User: An arginine on one helix of the target meets polar side chains from both the framework and the loops of this nanobody. The target is a putative Se/S carrier protein-like domain-containing protein from Porphyromonas crevioricanis.

Target: MAGCNSFYVIFASTRAFLQALERIRKADIPHQVRTVPDYLHPECGMCLYIPAAYRSQSEEKIGQQPDTLFID

Starting nanobody, numbered sequentially: QVQLQESGGGLVQAGGSLRLSCKASGIVFSINTMTWYRQAPGKERELVALIASDGATPTVDSVKGRFTISRDNVQNTVYLEMNNLKPEDTAVYYCNAELPGSPVQYWGQGTQVTVSS

Modelled complex:
């Protein structure tokens, strides 16, 4: 519920994370880089934390892929 | 005013090492993600390594195992230790600070690294 104004994006790999981060930065989308607890996504320990108002724009820039998770 | 000042660049022979520093002022350094970028002549600026506020340090494949990023939150400084340098590492290296929860980014003026063969 703290994330009612923000969401997480979780990645399967460091490469996927870095690619998404670059797209988010270039699109001037507000975000934070955070670590993910290992039990949620052990292959990549990094996630993006993004305001909910930017959900649609973020999905467009990052893309929907089976191993990329958008979590409310 | 936010300022980022890079230092430690120079001319080095291939196989050599350099340590870059970026001192930050005017921000709450401990909460920022710090990133090193580089730009070779005629190329777009590219991400090299970042260090999150919690210490995680993902790096791009081209420098994996050769470059190490670290931070000192007491001295408000981020470092890039570069080992086994190659001529293709020749570039201007830029320090970047990202304000959390904002699109705002700050950039240093850059420091030149030149690797001769």
């Amino acid at each position: 519920m703290a994330g009612c104004n923000s969401f997480y994006v979780i990645f399967a790999s460091t490469r996927a994370f870095l690619q998404a981060l670059e797209r988010i930065r270039k699109a001037d989308i507000p975000h934070q880089v955070r670590t993910v607890p290992d039990y949620l996504h052990p292959e990549c320990g990094m996630c993006l934390y993004i305001p909910a108002a930017y959900r649609s724009q973020s999905e467009e820039k990052i893309g929907q892929q089976p191993d990329t998770l958008f979590i409310d | 005013q936010v300022q980022l000042q890079e230092s430690g660049g120079g001319l080095v022979q291939a196989g050599g090492s350099l340590r870059l520093s970026c001192k930050a002022s005017g921000i709450v350094f401990s909460i920022n993600t710090m990133t090193w970028y580089r730009q070779a002549p005629g190329k777009e600026r590219e991400l090299v390594a970042l260090i999150a506020s919690d210490g995680a340090t993902p790096t791009v494949d081209s420098v994996k195992g050769r470059f190490t990023i670290s931070r000192d939150n007491v001295q408000n400084t981020v470092y890039l230790e570069m080992n086994n340098l190659k001529p293709e590492d020749t570039a201007v290296y830029y320090c970047n600070a990202e304000l959390p929860g904002s699109p705002v980014q700050y950039w240093g003026q850059g420091t030149q690294v030149t690797v001769s063969s």

How is that arginine held?

Advisor: Target R25 forms a salt bridge with binder E98 and hydrogen bonds with binder T35 and Y37. Every structure here, and every gain, loss or tie, is a computational estimate.

User: What does the binder mutation T33V do in CDR1?

Advisor: Predicted affinity rises, and this candidate becomes the template. Like threonine, valine only grazes target R25 and V33. However, binder N32 gains a hydrogen bond to the target's V33 backbone while D54 loses one to its T35 backbone, so the benefit may be indirect.

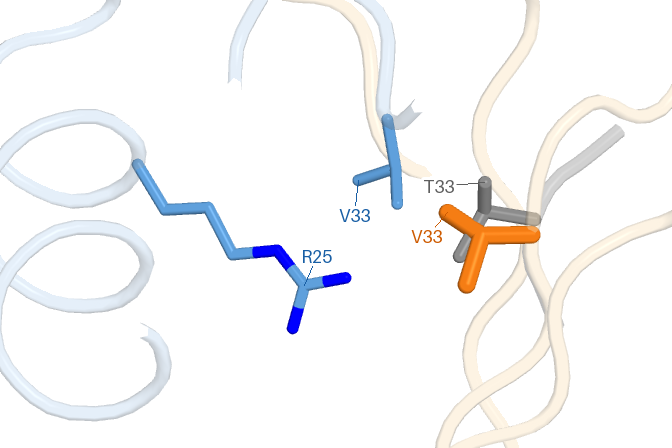
T33V beside target R25 and V33, with the old side chain gray, the new one orange and target residues blue. Here and below, any dashes link polar atoms that lie close in one sampled model; some don't hold up in repeat predictions, and the text doesn't count them.

User: And G101L, in CDR3?

Advisor: It is predicted to be beneficial and is carried forward. Leucine keeps glycine's backbone hydrogen bond with target H31 and adds packing against H31, Q32, Y49 and P51, probably covering a surface that glycine leaves bare. Binder D54 also regains its backbone bond.

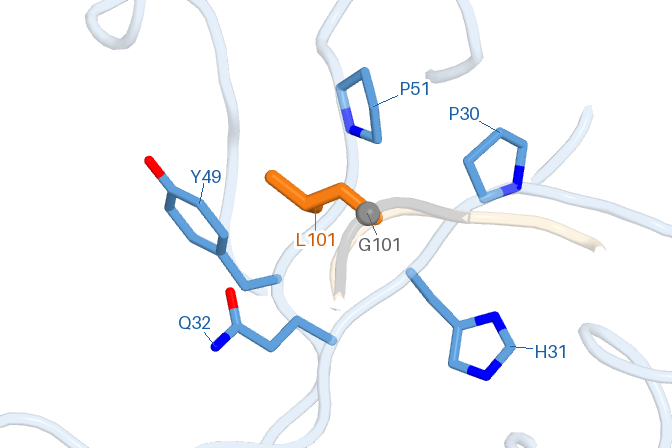
G101L with target P30, H31, Q32, Y49 and P51.

User: What about N96E, P100L and Q105G together in CDR3?

Advisor: The calculation strongly disfavors them, and no reliable pose emerges. In the template, P100 rests against target Q32, Q105 lies along R25, and N96 skims R25. Losing proline's rigidity and glutamine's packing could unsettle the loop, but the effects cannot be separated.

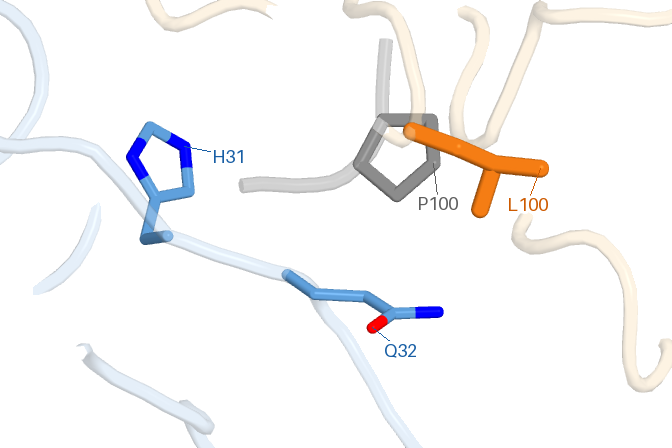
P100L, laid onto the template's pose, with target H31 and Q32.

User: Does F29S in CDR1 matter?

Advisor: It is predicted to be neutral, so the template stays. Neither side chain makes lasting contact with the target.

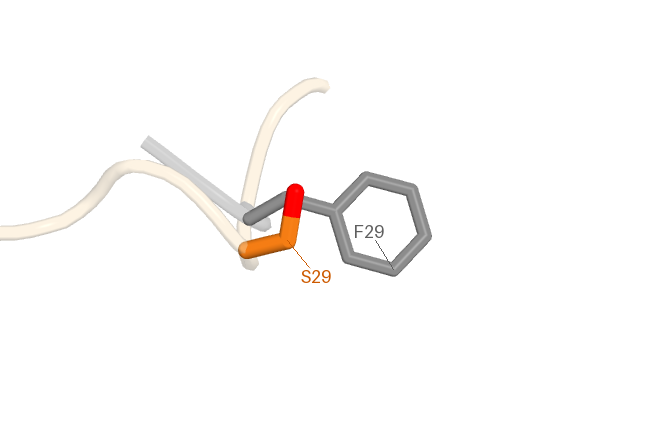
F29S, with no target residue near enough to draw.

User: How about A56V in CDR2?

Advisor: Predicted affinity holds level, and alanine stays. Both residues lean on target M46, and the extra methyl groups find no new partner.

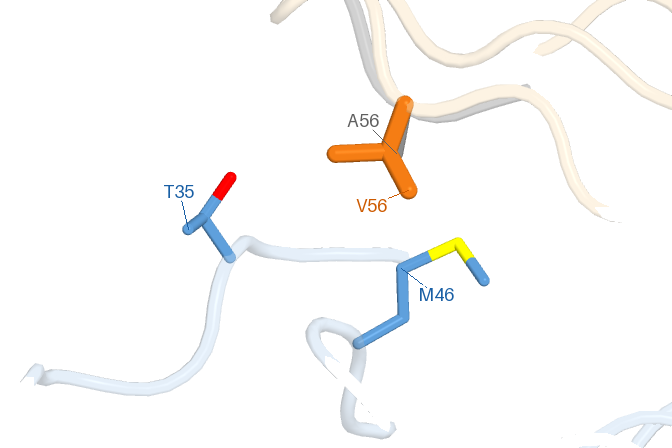
A56V with target T35 and M46.

User: What happens with N32L in CDR1?

Advisor: Predicted affinity falls. Asparagine sits against target Q32 and hydrogen-bonds to the target's V33 backbone, whereas leucine keeps neither contact. That exposed strand backbone seems to want a polar partner, so N32 remains.

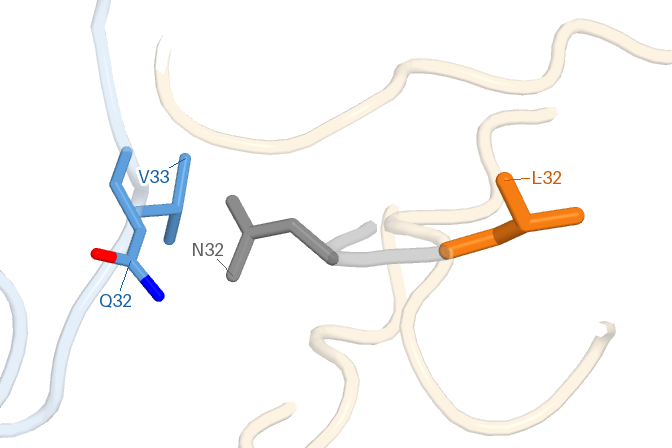
N32L with target Q32 and V33.

User: Suppose F29S is combined with A52L and P58A in CDR2?

Advisor: This is a better predicted binder and the new template. Where A52 only brushes target V33, leucine reaches V33, R34 and M46. Position 58 keeps target M46 but gives up L18, and binder L50 picks up both. Binder A56 loses its packing and D54 its backbone bond. Since F29S alone is neutral, the CDR2 pair plausibly improves the hydrophobic fit, though neither mutation is isolated.

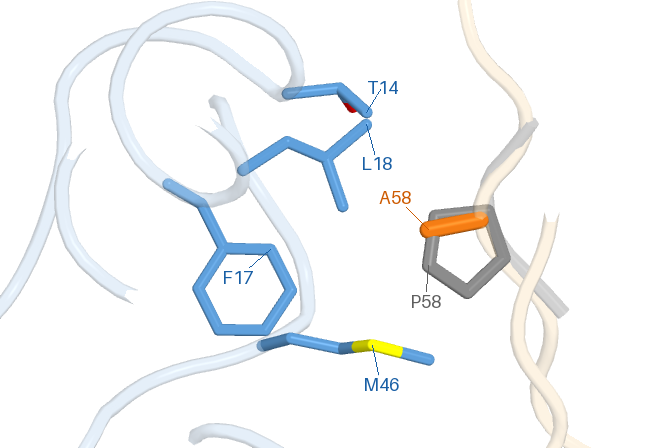
P58A with target T14, F17, L18 and M46.

User: What of L52I and T57L in CDR2, with L101T?

Advisor: The combination is predicted to be deleterious and is dropped. Isoleucine keeps leucine's target partners, and position 57 stays at the fringe of M46. The likelier cost is at 101, where the shorter threonine loses both the bond to target H31 and the close packing around it.

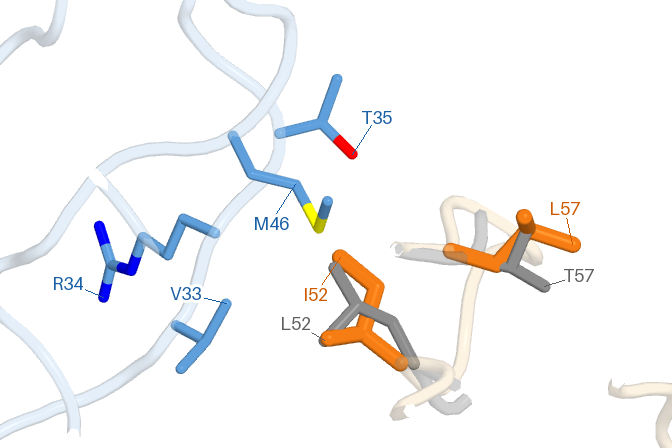
L52I and T57L with target V33, R34, T35 and M46.

User: And L101V, S102D and P103G, along CDR3?

Advisor: Predicted affinity falls sharply, so the template stands. All three positions come away from the target, giving up L101's contacts, S102's light touch and P103's hold on target D28 and P30. A smaller anchor, an added charge and a looser backbone could each contribute.

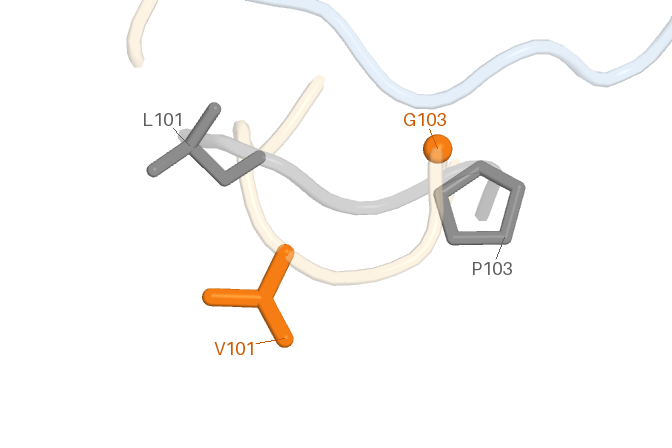
L101V and P103G, with the old binder laid onto the new pose and no target residue near enough to draw.

User: What about S102T alone?

Advisor: The calculation has no preference, and serine stays. Either small hydroxyl side chain only skirts target P30 and H31.

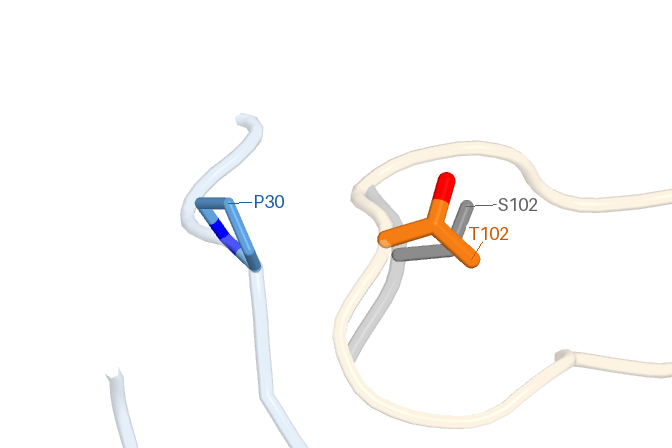
S102T with target P30.

User: How does L52Q fare?

Advisor: Predicted affinity is about the same, and leucine is kept. Glutamine gives up target R34, still lies against V33 and M46, and adds a hydrogen bond to the V33 backbone. That bond may offset the cost of burying a polar group.

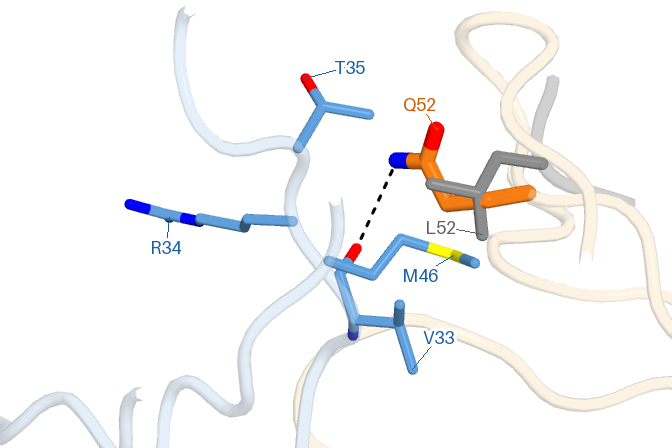
L52Q with target V33, R34, T35 and M46.

User: And L99F, in CDR3?

Advisor: It is predicted to be neutral and is not adopted. The aromatic ring, like leucine, makes only glancing contact with target H31.

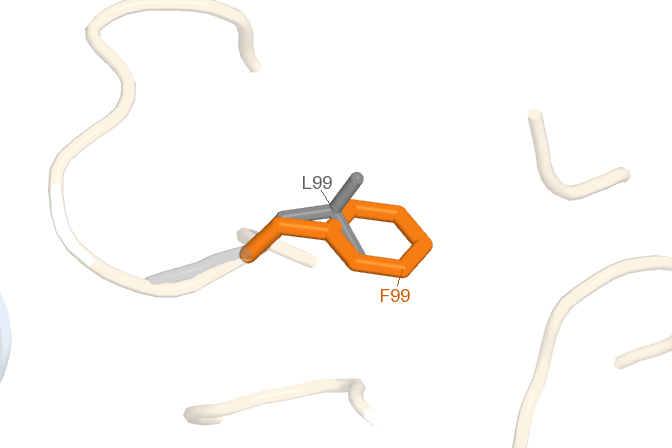
L99F, with no target residue near enough to draw.

User: What do the binder mutations V33G, L52I and P103G do together?

Advisor: They give a much poorer predicted binder with no dependable pose, and are discarded. Isoleucine preserves the contacts at 52 in an earlier candidate, so suspicion falls on the glycines. These may loosen CDR1 and CDR3, and P103G removes the ring that meets target D28 and P30.

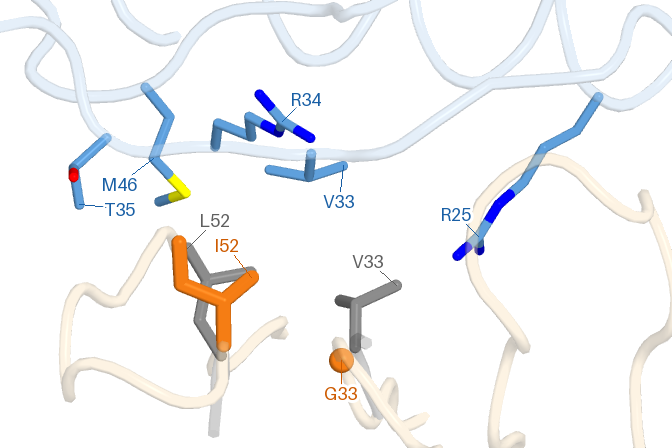
L52I and V33G with target R25, V33, R34, T35 and M46.

User: What about D54F in CDR2?

Advisor: Predicted affinity hardly moves, and the template is unchanged. Aspartate by now only grazes target T35, and phenylalanine finds no stable partner. Binder L52 loses target R34 at no evident cost.

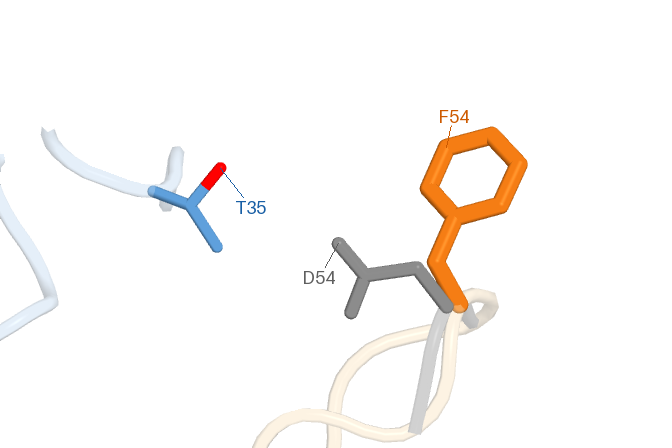
D54F with target T35.

User: How do P100T, L101R and S102Q fare in CDR3?

Advisor: They are disfavored by the calculation and set aside. Threonine keeps proline's contact with target Q32, while glutamine at 102 drifts clear. Arginine loses leucine's backbone bond and packing, merely brushing Q32, which suggests that length cannot replace hydrophobic fit.

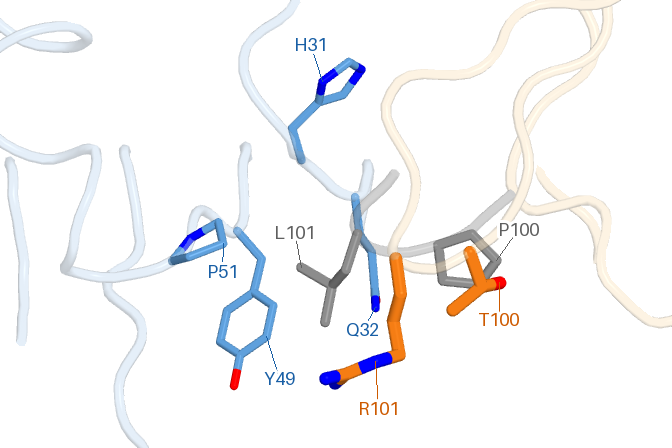
L101R and P100T with target H31, Q32, Y49 and P51.

User: And A56H, N96Q and L101S?

Advisor: Predicted affinity falls steeply, so none is kept. Histidine at 56 settles against target T35, and position 96 remains marginal to R25. Serine at 101 keeps the backbone bond with target H31 but none of the packing. That bond alone seems insufficient, though the other mutations may share the blame.

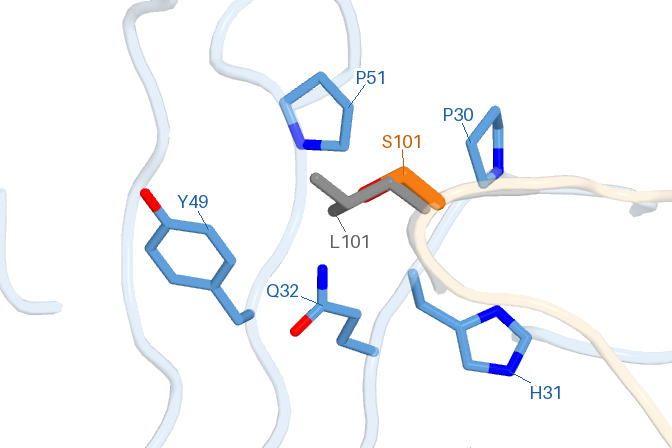
L101S with target P30, H31, Q32, Y49 and P51.

User: What does L52V do?

Advisor: It is predicted to be neutral, leaving the template in place. Valine still meets target V33 and M46 without reaching R34, again suggesting that the R34 contact is dispensable.

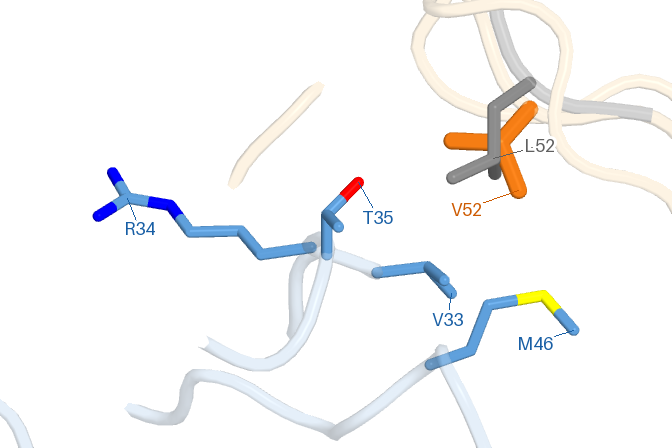
L52V with target V33, R34, T35 and M46.

User: Which candidate is best overall, and what does this target want?

Advisor: The template carrying F29S, T33V, A52L, P58A and G101L is a far better predicted binder than the start, with a confidently modelled interface.

Final sequence: QVQLQESGGGLVQAGGSLRLSCKASGIVSSINVMTWYRQAPGKERELVALILSDGATATVDSVKGRFTISRDNVQNTVYLEMNNLKPEDTAVYYCNAELPLSPVQYWGQGTQVTVSS

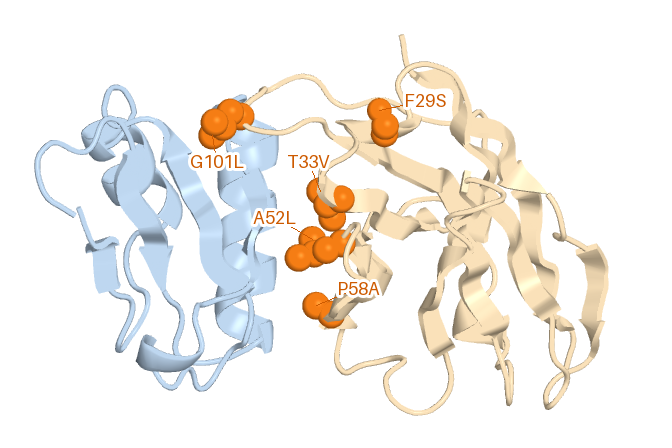
The final complex, with the target pale blue, the binder pale orange and side chains that differ from the start as orange spheres.

The predictions favor leucine at binder 101, covering target H31, Q32, Y49 and P51 while its backbone bonds to H31. They favor asparagine over leucine at 32, facing the target's strand backbone, and valine over threonine at 33. Binder L50, L52 and A58 gather around target M46, with glutamine or valine serving about equally well at 52.

The modelled interface also holds target R25 with binder T35, Y37 and E98, E22 with Y37 and L47, and R15 with D61, although no candidate varies those binder positions. Extra bulk at binder 54, 56, 99 or 102 brings no predicted gain on its own. Combinations that replace L101 with smaller or charged residues, remove the CDR3 prolines or introduce glycines are all disfavored and look best avoided.